A phenylalanine lies exposed on a β-strand of this target, offering a flat, nonpolar ring to anything that approaches. The target is a cold-shock protein, or possibly one domain of it, from an unclassified Bradyrhizobium, and the binder is a 118-residue nanobody. All structures and binding effects described here were computed, and none was measured.

Target sequence: MPIARVTFVNQNRGFGFLRPESERDADLFFPVSNVVTDFDSIEVGDRVDYETLHDDRKPVGRQSKAVAVRVIGR

Starting nanobody: QVKLEESGGGLVQAGGSLRLSCAASGRISDNTIMGWFRQTPGKERELVAAIDTEEGETHYADSVKGRFTISRDNAKSTVYLQMNSLKPEDTAVYYCAAIQIATSPIYWGPGTQVTVSS

Residues are numbered sequentially along each chain, without an antibody numbering scheme. That phenylalanine is the target's F17, which shares the strands with F8, N10, F15, R19, D27's neighbor F29 and others, while loops supply R13, E23 to D27, and R62 to K65. In the starting model, the binder's L47, A50 and H59 lay against F17, I33 and I101 against F15, and I99 against F29. The acidic D52, E54 and E55 of CDR2 gathered around the target's R13. Each step mutated the running best, and all mutations are in the binder.

When introduced into the starting binder, E55D and A102R were predicted to improve binding. In CDR2, E55 had hydrogen-bonded to the target's N10 and leaned on R13, but the shorter aspartate held neither contact. Position 102, in CDR3, made no lasting contact before or after. The pose shifted, bringing framework residue E44 against the target's R24, D25 and A26, while H59 left F17 and D27, and D62 no longer rested on R19. The gain may have come from this reseating, but neither mutation can be credited alone. Both were carried forward.

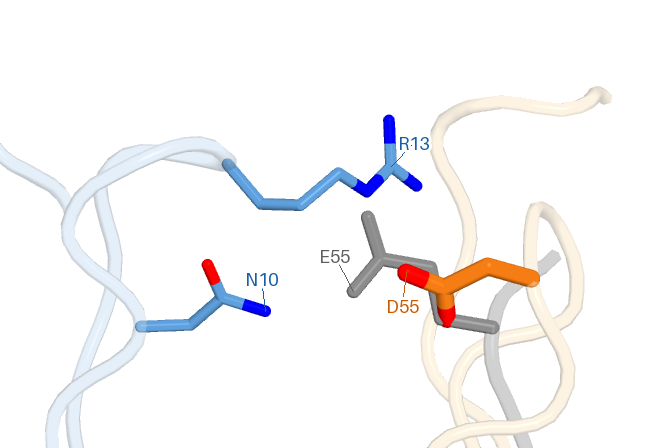
E55D beside the target's N10 and R13, with the old side chain gray, the new one orange and target residues blue. Dashes in these pictures mark polar contacts in a single prediction; the text goes by what most predictions agree on, which may be fewer bonds.

N31S with E57D is worth a look, because the pair left predicted binding about where it was. Position 31, in CDR1, only grazed the target's R13 with either side chain. In CDR2, aspartate kept the hydrogen bond that E57 had made to N10, so a shorter acid apparently served as well. The running best stayed.

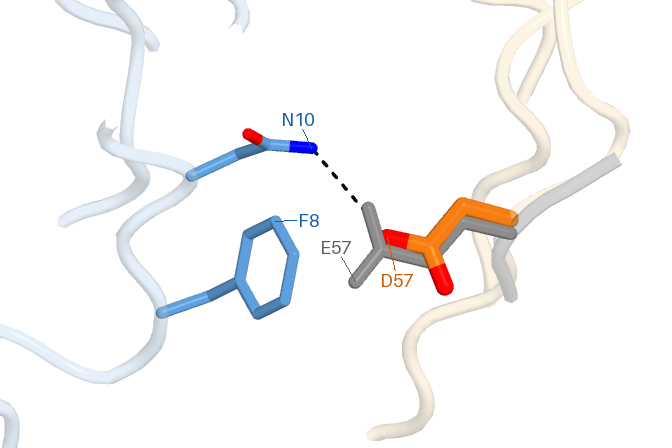
E57D with the target's F8 and N10.

In terms of predicted binding, I33T with E54Q made the binder far inferior to the running best. I33, in CDR1, had rested on the target's F15, and E54 on R13, but the variant could not be placed reliably. Threonine offers an aromatic ring less nonpolar surface, and glutamine removes a negative charge beside an arginine. Either could have mattered, and both were dropped.

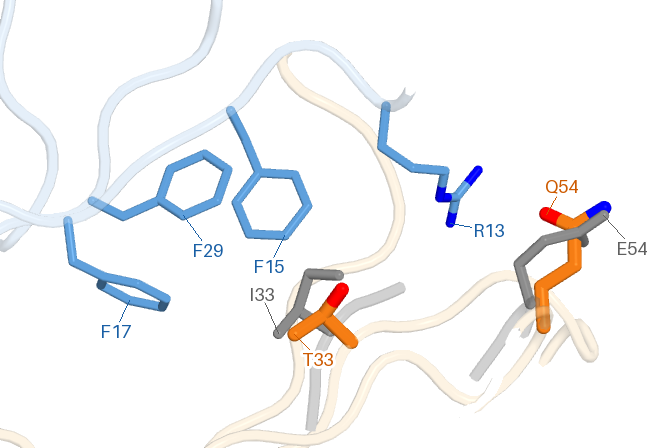
I33T and E54Q laid onto the earlier design's pose, with the target's R13, F15, F17 and F29.

Introduced together, I33L and A50L were predicted to impair binding severely. I33 had contacted the target's F15 and A50, in CDR2, had contacted F17, but no trustworthy pose emerged with the leucines. Both mutations were hydrophobic, which suggests a problem of shape or crowding. Neither was kept.

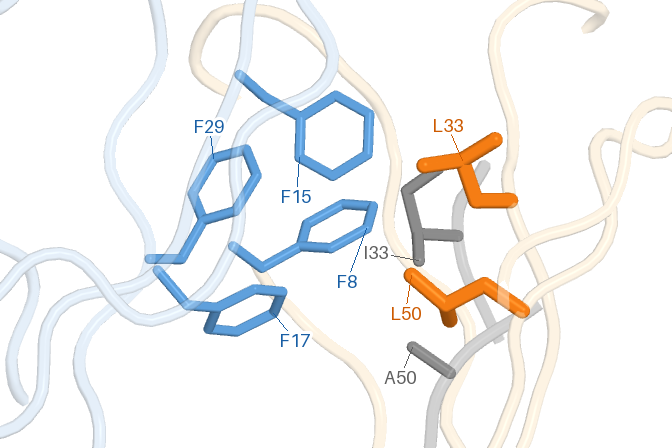
I33L and A50L with the target's F8, F15, F17 and F29.

I106P deserves a look, because it sharply weakened predicted binding and was discarded. In CDR3, I106 had lain against the target's S64 and K65, whereas the proline variant had no dependable pose. Proline restricts the backbone and lacks an amide hydrogen, so it may have distorted the loop.

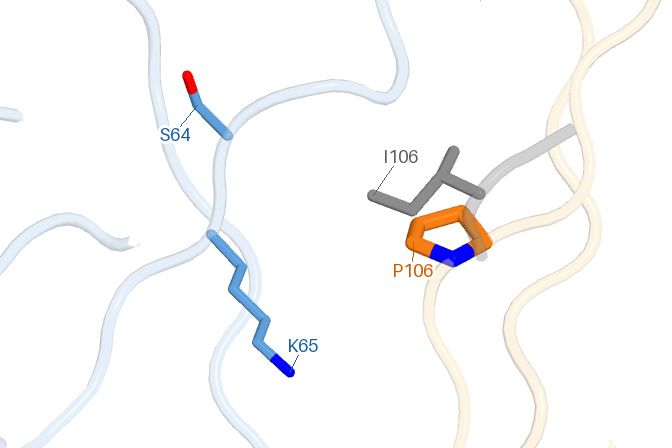
I106P with the target's S64 and K65.

Judged by computed binding, N31E left the binder on par with the running best, which was retained. Like the asparagine, the glutamate merely brushed the target's R13, and elsewhere S104 lost a backbone hydrogen bond to K65. Placing an acid near an arginine did not guarantee a salt bridge.

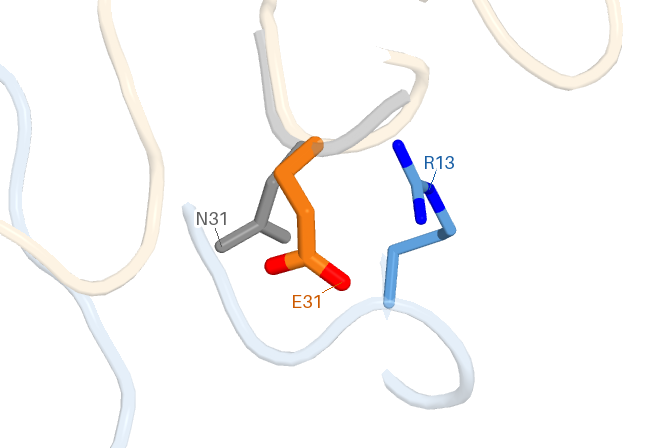
N31E with the target's R13.

Introducing E57I was predicted to improve binding. The glutamate had hydrogen-bonded to the target's N10, whereas isoleucine settled against F8. The binder's D55 picked up a hydrogen bond to N10, although E46 lost a salt bridge with R19. Since aspartate at 57 had brought no gain, the likely advantage was a nonpolar side chain covering the ring while a neighbor satisfied N10. This became the running best.

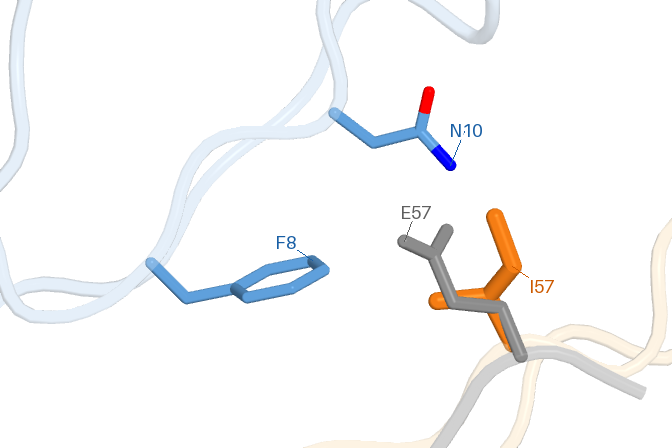
E57I with the target's F8 and N10.

I101E with S104W is worth examining, because predicted binding fell steeply. In CDR3, I101 had spanned the target's F15 and F29, and S104 had made a backbone hydrogen bond to K65. The variant's placement was too uncertain to read new contacts. Burying a carboxylate against aromatic rings is usually costly, though the bulky tryptophan may also have interfered. Both were dropped.

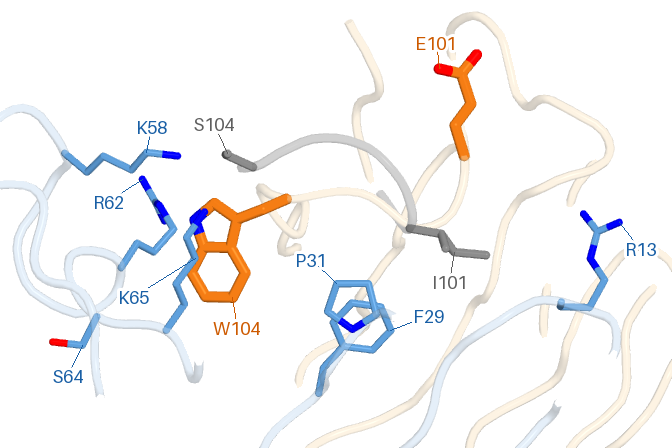
I101E and S104W with the target's R13, F29, P31, K58, R62, S64 and K65.

For binding the target, I99F with S104R presumably made the binder inferior to the running best, which the model continued to favor. I99, in CDR3, had touched the target's F17 and F29, but phenylalanine reached only F29, and I101 lost its own contact with that ring. R104 kept the backbone bond to K65, and the binder's F37 gained contact with D27. The larger residue at 99 may have disturbed its neighbors, although a positive charge near K65 could also have hurt.

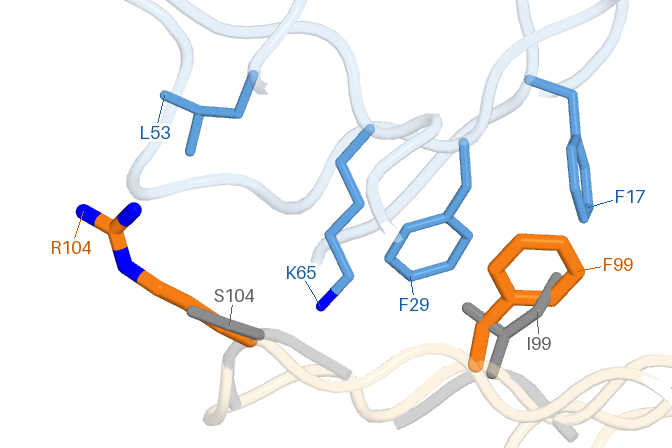
I99F and S104R with the target's F17, F29, L53 and K65.

When introduced together, E54G and I106T improved predicted binding. Glycine gave up most of E54's contact with the target's R13. Threonine no longer lay against K65, but it stayed against S64 and added a hydrogen bond to it. The binder's I33 also reached F17, and E44 formed a backbone-to-backbone hydrogen bond with E23. Threonine keeps isoleucine's β-branch while adding a hydroxyl, a plausible match for a serine, but its share of the gain was not isolated. Both mutations joined the running best.

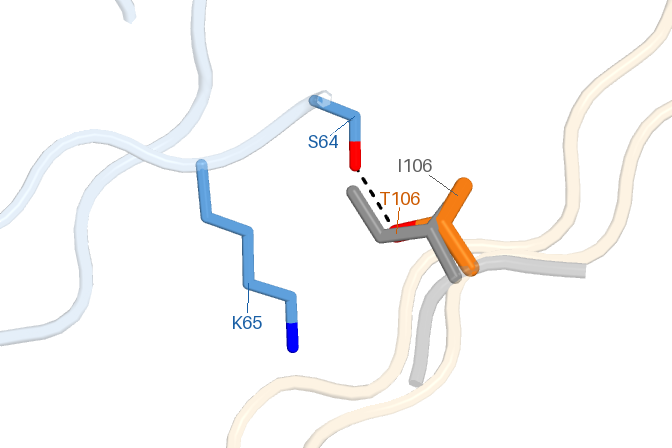
I106T with the target's S64 and K65.

N31G with G54S merits a look, because it greatly impaired predicted binding. Position 31 still only skimmed the target's R13, while S54 gained a hydrogen bond to it. Elsewhere, E46 met A26 and D62 formed a salt bridge with R19, but I33 left F17 and framework K43 lost its contact and salt bridge with E23. The mutations may have altered loop conformations enough to outweigh the new bonds. Neither was kept.

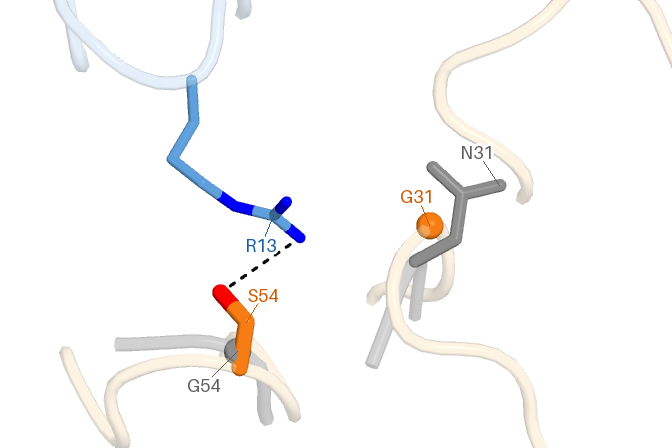
N31G and G54S with the target's R13.

In terms of modelled binding, D55N with T106N made the binder far inferior to the running best, which stood. D55 had hydrogen-bonded to the target's N10 and rested on R13, but asparagine scarcely reached either. N106 lost threonine's hydrogen bond to S64 and made only glancing contact with R62 through K65. The binder's I57 also came off F8. Both regions loosened, so the blame cannot be divided.

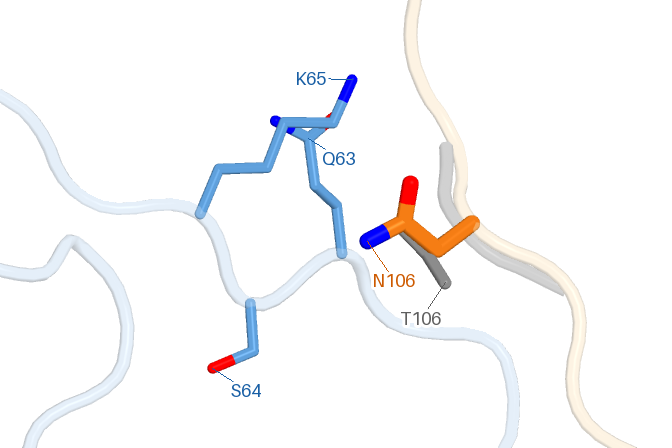
T106N with the target's Q63, S64 and K65.

Introduced into CDR1, D30N and N31Y were predicted to impair binding and were set aside. Position 30 kept its backbone hydrogen bond to the target's R13, which the tyrosine hardly touched. The binder's D52 closed against R13 and H59 regained F17 and D27, but I33 lost F17 and K43 lost E23. Removing a negative charge near R13 may have contributed, though the local contacts do not explain the result.

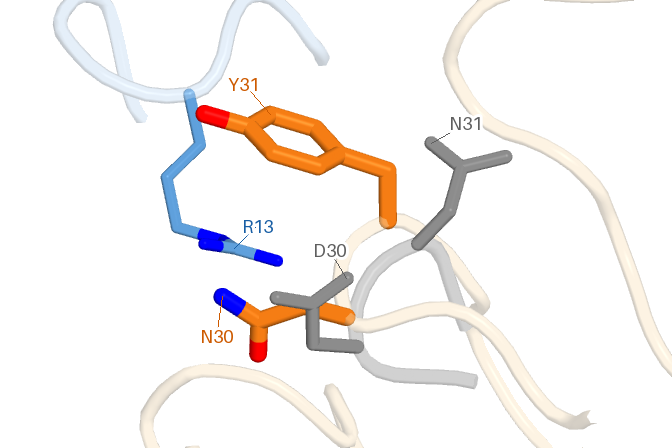
D30N and N31Y with the target's R13.

I33L alone is worth a look, because it weakened predicted binding drastically. Leucine kept isoleucine's contacts with the target's F15 and F17 and added F29. The binder's H59 gained F17 and D27, and D62 paired with R19, but K43 and E44 both lost their bonds to E23. Moving the side chain's branch point probably changed how the whole nanobody sat, which may also account for the earlier result with I33L and A50L. Isoleucine was retained.

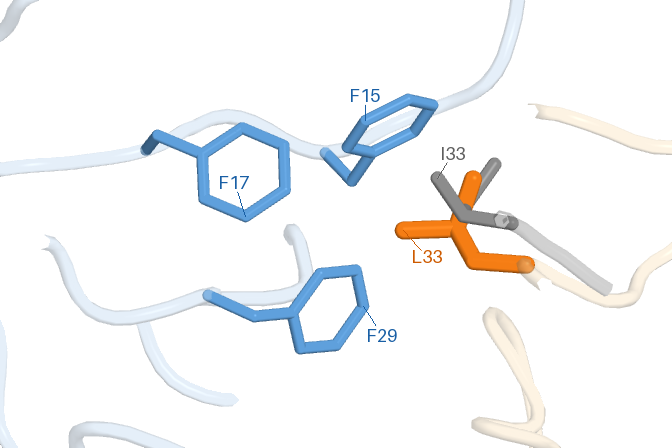
I33L with the target's F15, F17 and F29.

As for predicted binding, A50G with S104T put the binder on par with the running best and did not replace it. Glycine lost alanine's contact with the target's F17, but H59 moved onto that ring, perhaps compensating. T104 preserved the backbone hydrogen bond to K65, while the binder's W108 lost contact with S64.

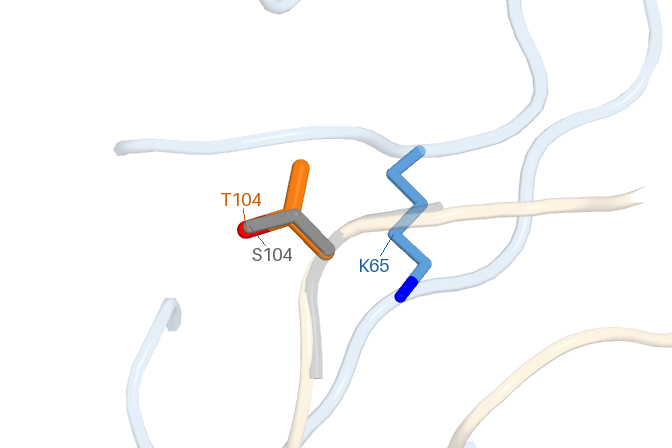
S104T with the target's K65.

When introduced together, A50Y and I99M were predicted to impair binding heavily. Tyrosine extended alanine's contact with the target's F17 to F8 and F15, and methionine kept I99's contacts with F17 and F29. I101 gained R13, but I33 lost F17 and K43 lost E23. As with leucine at 50, extra bulk may have wedged the surfaces apart, although neither substitution was tested alone. Both mutations were dropped.

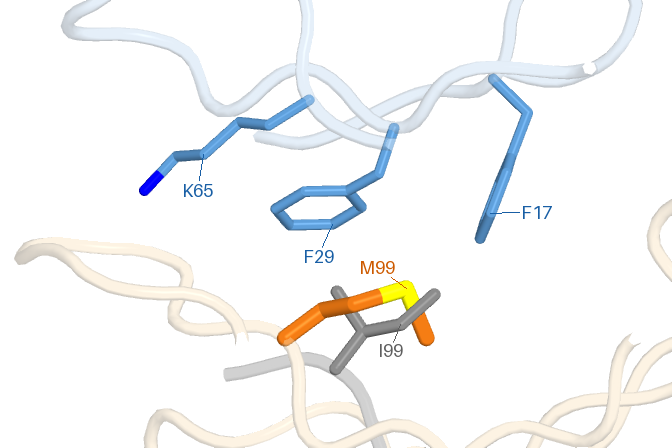
I99M with the target's F17, F29 and K65.

I101N with S104D repays a look, because predicted binding dropped sharply. I101 had covered the target's F15 and F29, and S104 had bonded to K65 through the backbone, but the variant yielded no credible pose. A polar amide is a poor substitute for isoleucine against aromatic rings, though this pair alone could not establish the cause. The running best was unchanged.

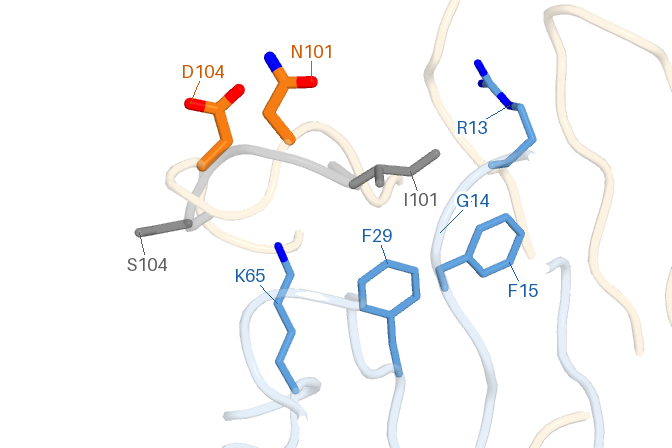
I101N and S104D laid onto the earlier design's pose, with the target's R13, G14, F15, F29 and K65.

By the computed comparison, I101T made the binder far inferior to the running best and was rejected. Threonine still touched the target's F29 but lost F15, which the binder's acidic D52 contacted instead, and W108 came away from S64. Even a β-branched replacement fell short. Together with the glutamate and asparagine variants, this suggests that position 101 needed a full hydrophobic side chain.

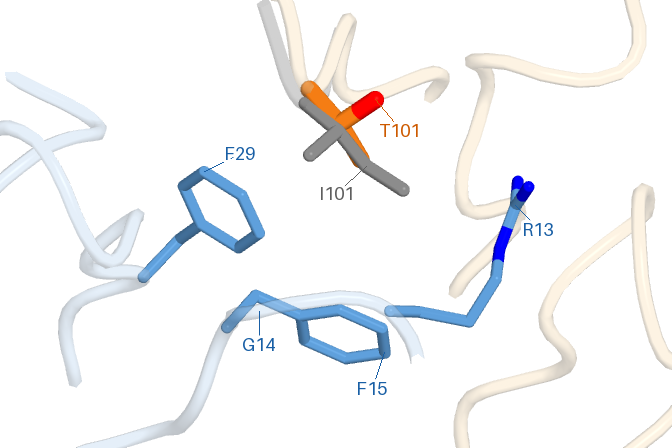
I101T with the target's R13, G14, F15 and F29.

Introduced alone, S104D had essentially no effect on predicted binding and was not adopted. The backbone hydrogen bond to the target's K65 gave way to a faint contact, with no salt bridge despite the opposite charges. This tolerance points to I101N as the main cause of the loss when the two were combined.

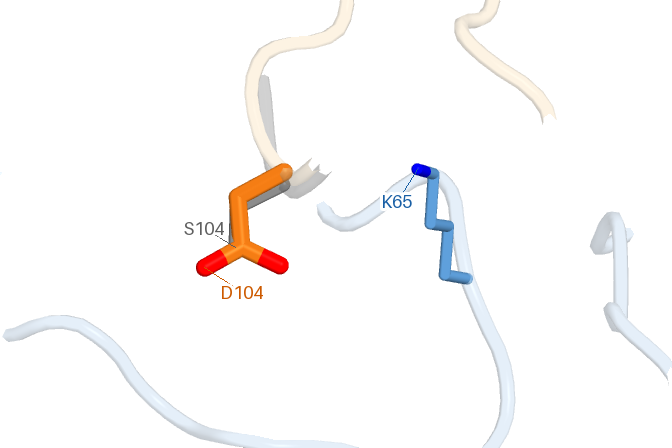
S104D with the target's K65.

The best design overall carried E54G, E55D, E57I, A102R and I106T. It was predicted to bind far better than the starting nanobody, with a confidently modelled interface.

Final nanobody: QVKLEESGGGLVQAGGSLRLSCAASGRISDNTIMGWFRQTPGKERELVAAIDTGDGITHYADSVKGRFTISRDNAKSTVYLQMNSLKPEDTAVYYCAAIQIRTSPTYWGPGTQVTVSS

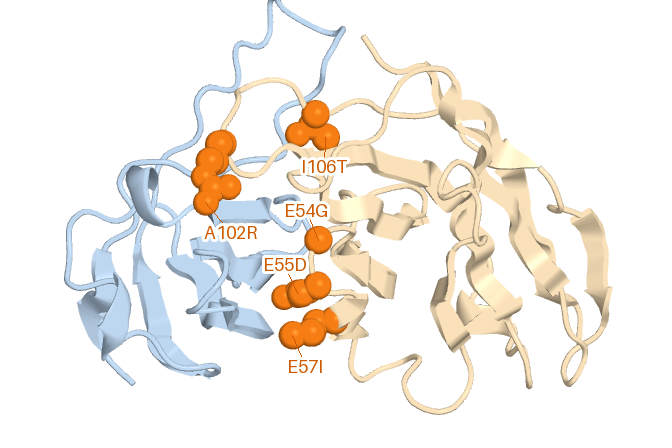
The whole final complex, with the target pale blue, the binder pale orange and side chains that differ from the start as orange spheres.

The predictions favor a binder that covers this target's aromatic face with closely fitted aliphatic side chains. That means isoleucine at binder position 33 against F15 and F17, at 99 against F17 and F29, at 101 against F15 and F29, and at 57 against F8. Beside them, L47 and a small residue at 50 sit over F17.

Around the rim, the predictions favor specific polar partners: the binder's D52 and D55 at the target's R13 and N10, and T106 at S64. The favored pose also has glycine at 54, CDR3 backbone bonds to K65, and framework residues 43 to 47 along the target's E23 to D27. R102 sat near the like-charged R13 and was never shown to help by itself. Positions 31 and 104 each tolerated some small or acidic replacements.

The changes to avoid, by these predictions, are polar residues at 101, leucine at 33, proline at 106 and probably bulk at 50. Added contacts deserve caution too, because several variants gained them while losing their hold on the target's E23, and those were predicted to bind worse.